Sequence variants of a minibinder against a Rickettsia typhi reductase

The target was the FAD-binding PCMH-type domain of Rickettsia typhi UDP-N-acetylenolpyruvoylglucosamine reductase: KVGGNAEIFFKPFDSADLKSFLIQNNKKLPITTFGSGSNIIIRDGGIEGVVIKLGKNFNNIEFLDNHLIVGSSCLNYNLAKFCQANAISGFEFLVGIPGTIGGGVVMNAGAYGSAFQDIIVQIEALDFLGNFLTFTNKEIGFKYRGNNLPKDLILLKAIFKANKG

The starting design was a 64-residue minibinder: MSRKEIIIELVDFIFENAKEMGFKKIRVAIDGKEKEVDLKEKDKILKELKDAKKIKHSLDEAIR

The two are predicted to dock like this:
Amino acid sequence: KVGGNAEIFFKPFDSADLKSFLIQNNKKLPITTFGSGSNIIIRDGGIEGVVIKLGKNFNNIEFLDNHLIVGSSCLNYNLAKFCQANAISGFEFLVGIPGTIGGGVVMNAGAYGSAFQDIIVQIEALDFLGNFLTFTNKEIGFKYRGNNLPKDLILLKAIFKANKG
Amino acid sequence: MSRKEIIIELVDFIFENAKEMGFKKIRVAIDGKEKEVDLKEKDKILKELKDAKKIKHSLDEAIR
Repeated sequence: KVGGNAEIFFKPFDSADLKSFLIQNNKKLPITTFGSGSNIIIRDGGIEGVVIKLGKNFNNIEFLDNHLIVGSSCLNYNLAKFCQANAISGFEFLVGIPGTIGGGVVMNAGAYGSAFQDIIVQIEALDFLGNFLTFTNKEIGFKYRGNNLPKDLILLKAIFKANKG
Repeated sequence: MSRKEIIIELVDFIFENAKEMGFKKIRVAIDGKEKEVDLKEKDKILKELKDAKKIKHSLDEAIR
């Protein structure tokens, strides 16, 4: 299915494991990520450096204190279904958006008159030096099909306002 | 430090960090196919990397 090669293909166990790796790498090798809103097409000849794939520990959905805390690798569809099952309004538009939460944030993805900018409170990320960073809705700088985030981030989680009813 | 040496250092780090986390095995992708390797095989893997002309292997998440 995945038709590419990398010098190192790394699936961190959790964000602490990822942070430790990023500190050790210290930007010595270039990093390409899957499942955090960074998408690549792997072509013949492979990818130089490290490919990081965010697995199951990055796709959780948690409802706490009227907020949804959602891993960047969670599928948009899965969050929509979770919200439907829990009577949380405002997330129905996600059914029409393929891909992950991370991708949706990066693209400010939208459907049916709603977009990620309408529901995001903040995101959490790691930079390529292993620093944890948080960006509020305003700091993300959402625009049409884009954002004003720094480059070279690995998105970990998105926090959404949970509107009941 | 050469690119190969950097890669070997990072692979060594991944193995040692997995050991510290209490794992016995990790998953790696060789030629696009995932397989499970015991952490005791680290030296074998590092030797393969030292001998390879191009390094196209990868390491995967730890297995519990």

The target site combined a strand (I8 to K11), a helix face (D17, S20, F21, Q24, N25) and loops bearing E7, F13, K28 and L29. The binder's first helix lay across its hydrophobic centre. Nothing was measured in a laboratory; structures and outcomes alike were computed. Each variant was made from, and compared with, the best design so far, called the baseline.

M21F/L59I was predicted to destabilize the complex. In the binder's helix, M21 had rested against target F13 and D17, while loop residue L59 had grazed target F9. The variant could not be placed reliably, and neither mutation could be blamed individually.

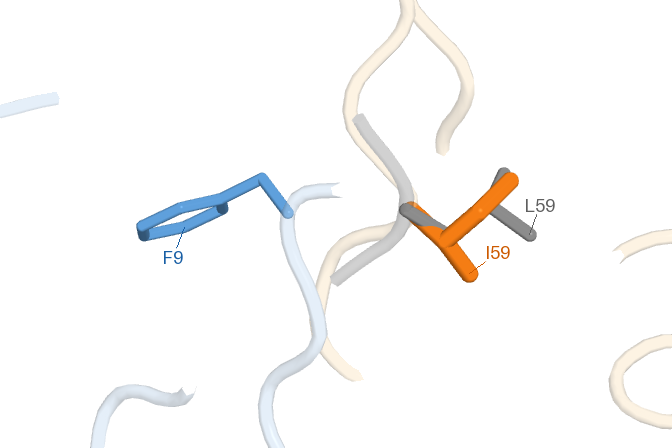
L59I beside target F9, with the old side chain gray, the new one orange and the target blue. In every panel, a dashed line is a polar contact in that particular model; a bond that most other predictions lack is treated as absent in the text.

K56Y, in the binder's third strand, left the modelled interface about as good as before. The lysine had contacted target N5. In a shifted pose, tyrosine spanned target G4 to A6 and hydrogen-bonded to the N5 backbone, but this broader contact brought no advantage and was not retained.

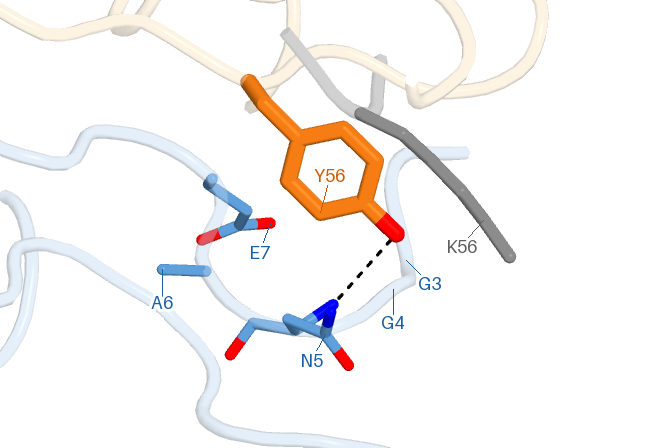
K56Y near target G3 to E7, with the old binder overlaid on the new pose.

With L10K, the modelled interface deteriorated sharply. From the binder's helix, L10 had nestled among target I8, F21, Q24, N25 and L29. Lysine gave no dependable pose, probably because burying a charge in such largely nonpolar surroundings is costly.

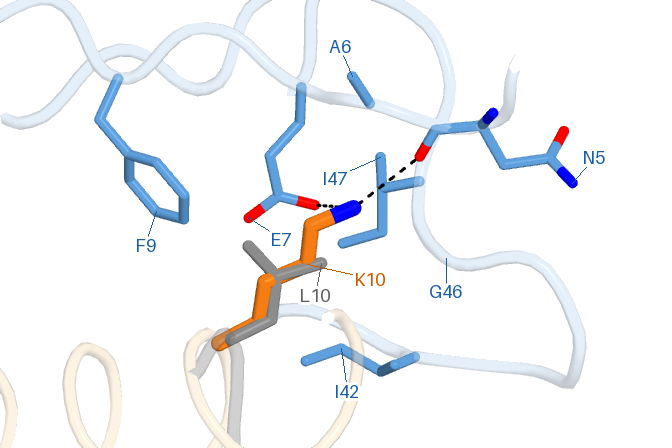
L10K with target N5, A6, E7, F9, I42, G46 and I47, the old binder overlaid.

R64M, at the binder's C-terminus, probably made the modelled interface deteriorate. Arginine had lacked a steady partner, whereas methionine reached target F9. However, the pose moved and binder R3 lost its salt bridge to target E7, which may have outweighed the new packing.

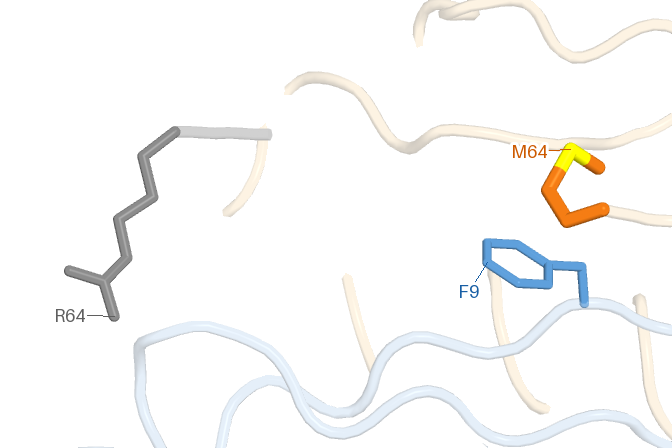
R64M beside target F9, with the old binder overlaid.

D60E was predicted to destabilize the complex. Binder D60 sat in a loop without consistent target contact, yet lengthening it by one methylene left the binder's placement uncertain. The contacts did not explain this result.

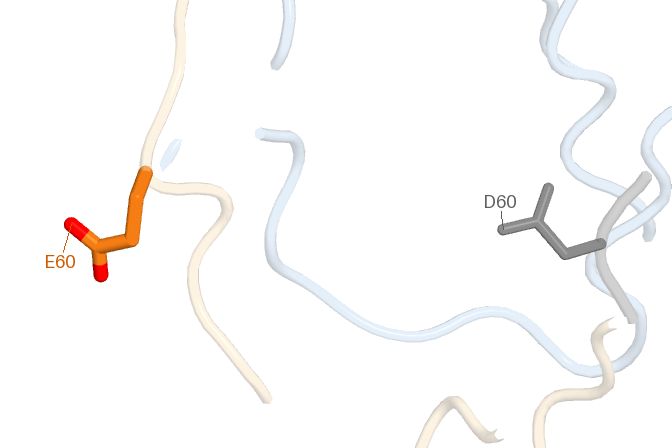
D60E with the old binder overlaid and no target residue near enough to draw.

I14L made little difference to predicted stability. Both isomers packed from the binder's helix against target F10 and F21, suggesting that either shape suited this aromatic patch, although the pose shifted. The baseline kept isoleucine.

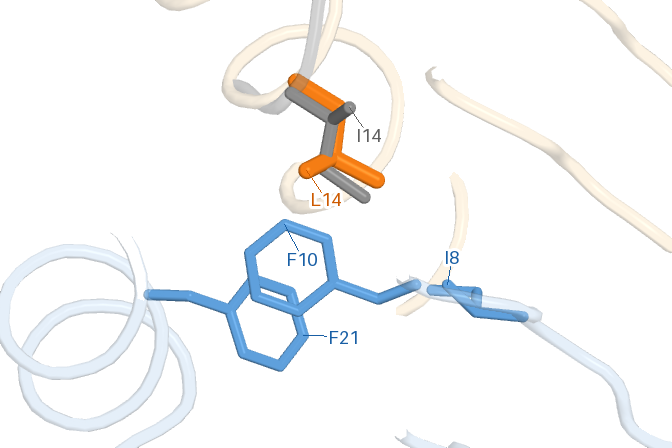
I14L among target I8, F10 and F21.

M21R/G32H left predicted stability essentially unchanged and was set aside. Arginine preserved methionine's contacts with target F13 and D17 and added a salt bridge to target D14, while binder loop position 32 stayed unengaged. As the pose shifted, the bridge from binder R3 to target E7 disappeared, perhaps cancelling the gain.

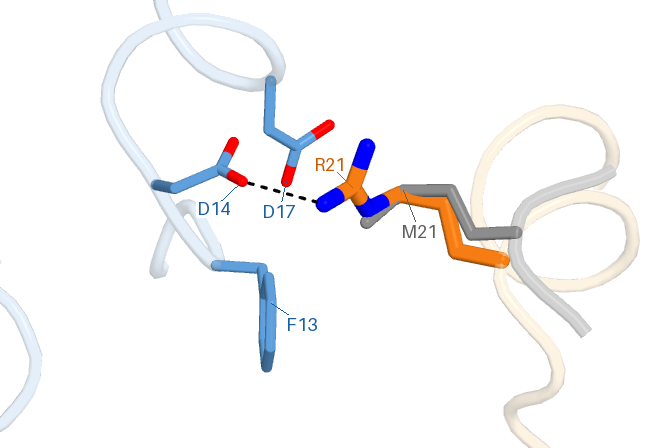
M21R beside target F13, D14 and D17.

R64I had no appreciable effect on predicted stability. Isoleucine gave the binder's previously unengaged terminus a contact with target I41. As with methionine, adding hydrophobic contact here did not pay off.

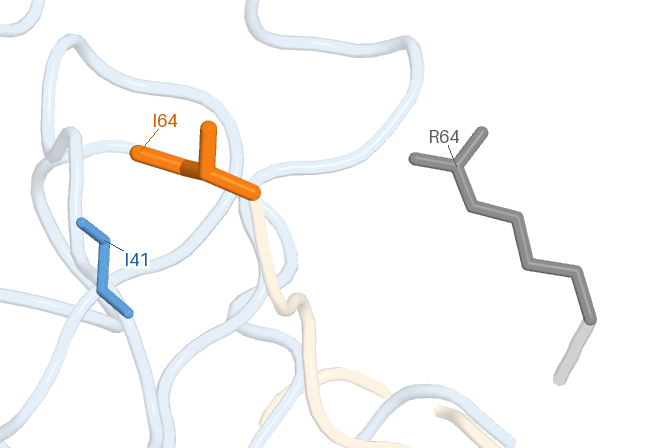
R64I beside target I41, with the old binder overlaid.

L10Y was predicted to destabilize the complex greatly. Leucine's fit between the target's strand and helix gave way to an unreliable pose. Together with the lysine result, this suggested a pocket that accepted neither a charge nor a bulky ring with a polar tip.

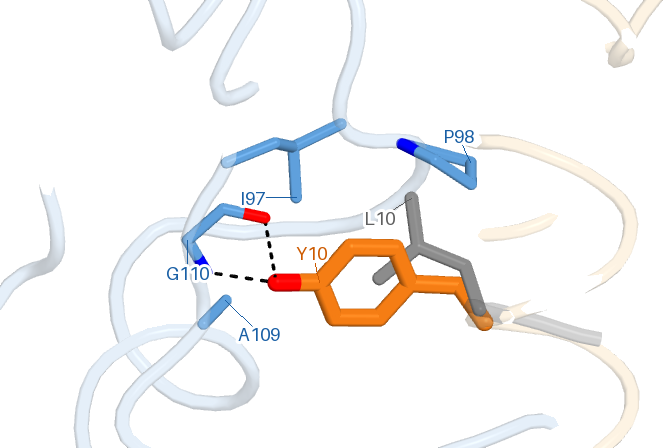
L10Y with target I97, P98, A109 and G110, the old binder overlaid.

The modelled interface deteriorated with H57N, in the binder's third strand. Histidine had only brushed target A6, E7 and I8, and asparagine yielded no trustworthy placement. Such light contacts offered little explanation, though asparagine's low strand propensity may have contributed.

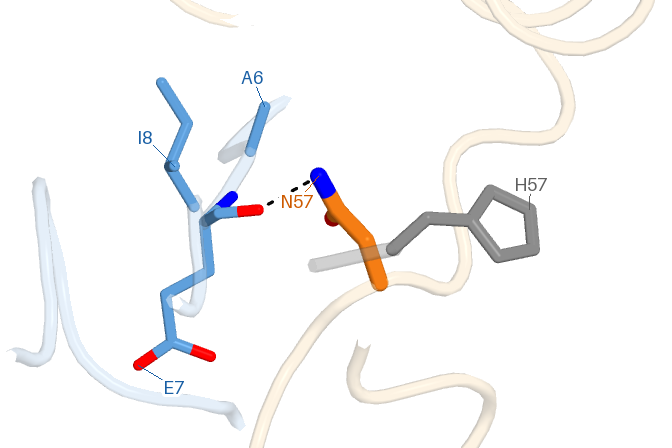
H57N near target A6, E7 and I8.

With F13H, the modelled interface improved, and this variant became the baseline. The binder's helical phenylalanine had lain against target S20 and Q24. In a shifted pose, histidine kept those contacts, reached target F21 and hydrogen-bonded to the side chain and backbone of target S20. A ring able to form hydrogen bonds apparently suited this polar rim better.

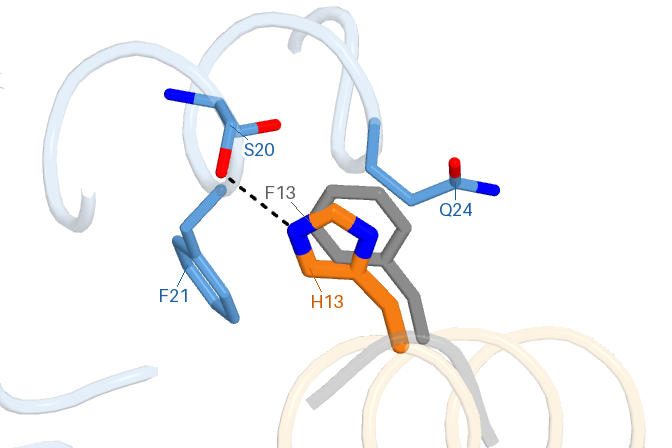
F13H against target S20, F21 and Q24.

K56E was predicted to stabilize the complex and was carried forward alongside F13H. Binder K56 had only skimmed target N5, and glutamate lightly touched target N5 and A6 as the pose moved. These contacts did not account for the gain, which might have reflected longer-range effects of reversing the charge.

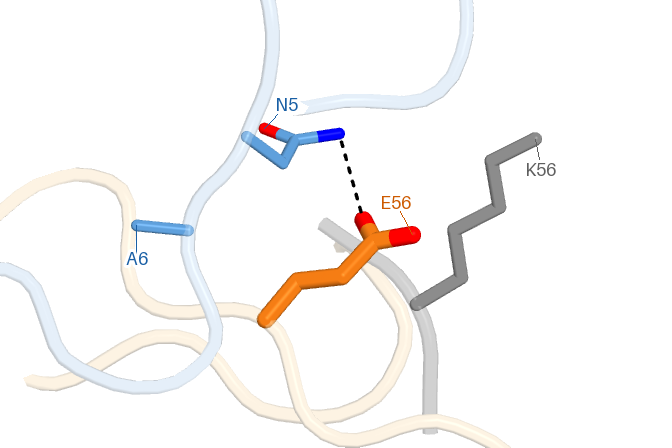
K56E near target N5 and A6, with the old binder overlaid.

N17Q caused the modelled interface to deteriorate. From the binder's helix, asparagine had hydrogen-bonded to target D17 and S20, whereas glutamine scarcely met either in a shifted pose. The extra methylene presumably carried the amide out of position.

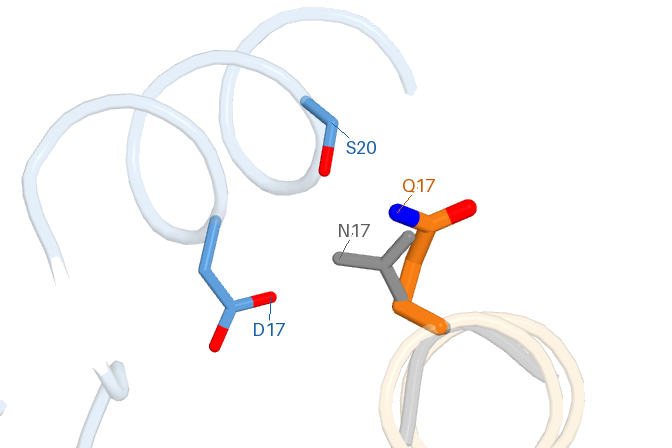
N17Q beside target D17 and S20.

With H57I/A62K, the modelled interface improved markedly, and both mutations joined the baseline. Binder H57 had leaned on target F9, whereas I57 formed backbone-to-backbone hydrogen bonds with target F9 and K11. Binder I55 also paired with the target F9 backbone, and binder L59 gained contact with target F10, so the third strand now ran along the target's own.

Isoleucine's preference for extended conformations plausibly encouraged this pairing, consistent with asparagine's poor showing. Binder loop position 62 had no steady contact before or after, but neither mutation was tested alone, so the credit belonged to the pair.

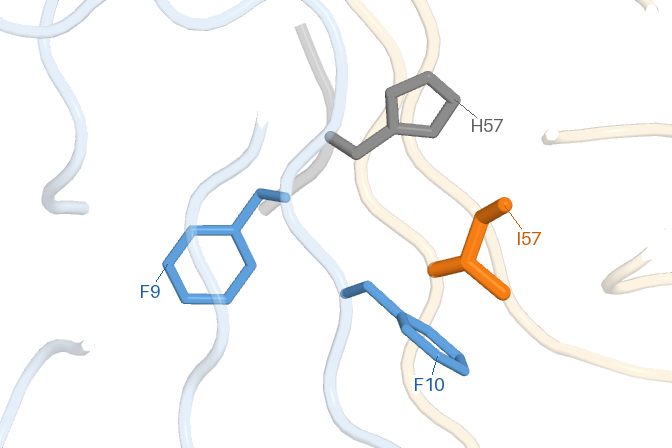
H57I beside target F9 and F10, with the old binder overlaid.

L10T/I14M was predicted to destabilize the complex. Threonine still touched target I8 and F21 but lost leucine's reach to target Q24, N25 and L29. Methionine kept target F10 and F21 and added I8. An underfilled pocket around binder position 10 was a likely cause, although the two effects were not separated.

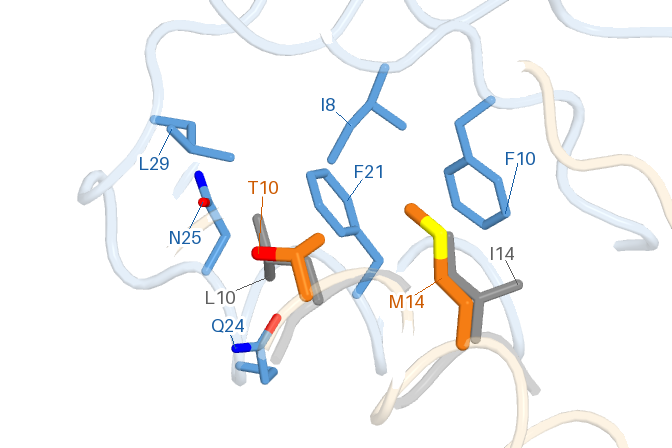
L10T/I14M among target I8, F10, F21, Q24, N25 and L29.

H13Y made the modelled interface deteriorate. Tyrosine still lay against target S20 and Q24 but formed none of histidine's hydrogen bonds to them. Since phenylalanine had also ranked below histidine, well-placed polar atoms seemed to matter more here than ring size.

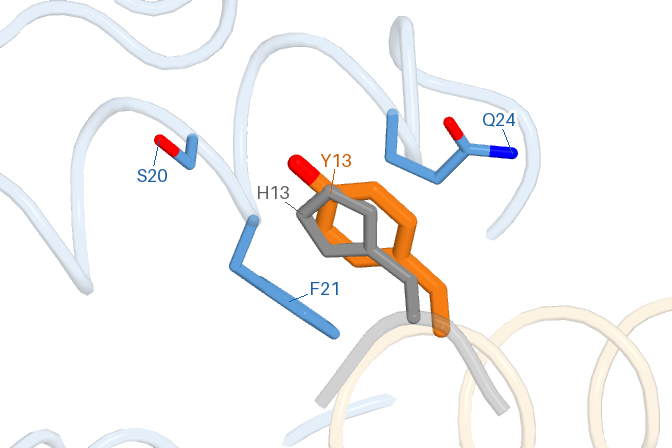
H13Y against target S20, F21 and Q24.

D60F was predicted to destabilize the complex. In this baseline, binder D60 formed a salt bridge with target K11 and a backbone hydrogen bond to target N57. Phenylalanine made no lasting contact, so the variant probably traded a useful charge pair for an exposed hydrophobic ring.

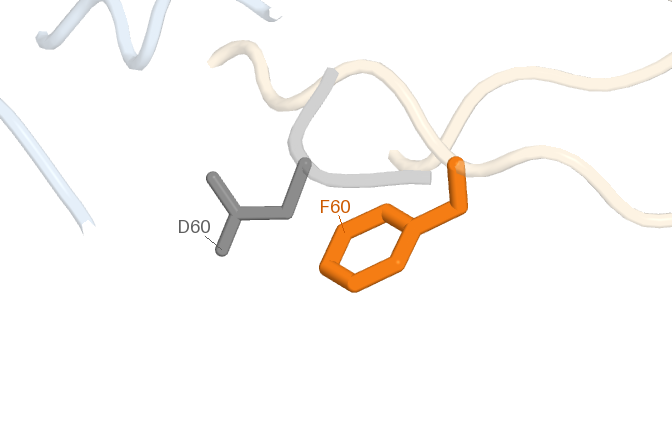
D60F with the old binder overlaid and no target residue within drawing distance.

The best design overall carried F13H/K56E/H57I/A62K and was predicted to form a far more stable complex than the start: MSRKEIIIELVDHIFENAKEMGFKKIRVAIDGKEKEVDLKEKDKILKELKDAKKIEISLDEKIR

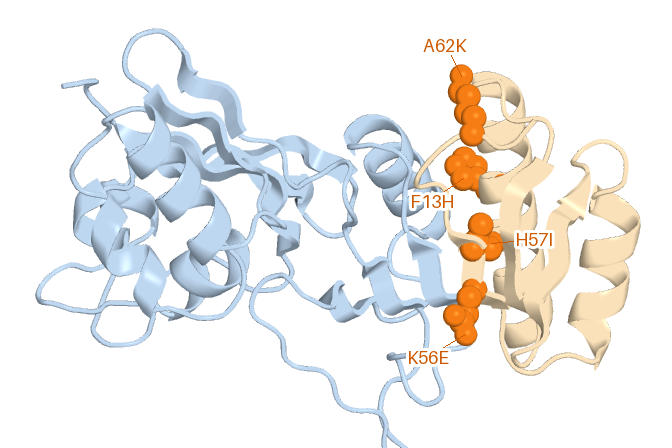
The final complex, with the target pale blue, the binder pale orange and the mutated side chains as orange spheres.

Taken together, the predictions favored a binder that engaged this target with both a helix and a strand. On the helix, they favored leucine at position 10, between target I8, F21 and L29, and isoleucine or leucine at 14, against target F10 and F21. At the polar rim, they preferred histidine at 13 for target S20 and Q24, and asparagine at 17 for target D17. Binder R3 and E9 supplied flanking salt bridges to target E7 and K28, while binder M21 and F23 covered target F13.

Along binder positions 55 to 59, the predictions favored backbone pairing with target E7, F9 and K11, with glutamate at 56 and isoleucine at 57, the latter tested only with lysine at 62. Aspartate was preferred at 60, facing target K11. They disfavored lysine or tyrosine at 10, larger rings at 13, a longer amide at 17, asparagine at 57, and glutamate or phenylalanine at 60, and they gave no reward for a hydrophobic C-terminal residue.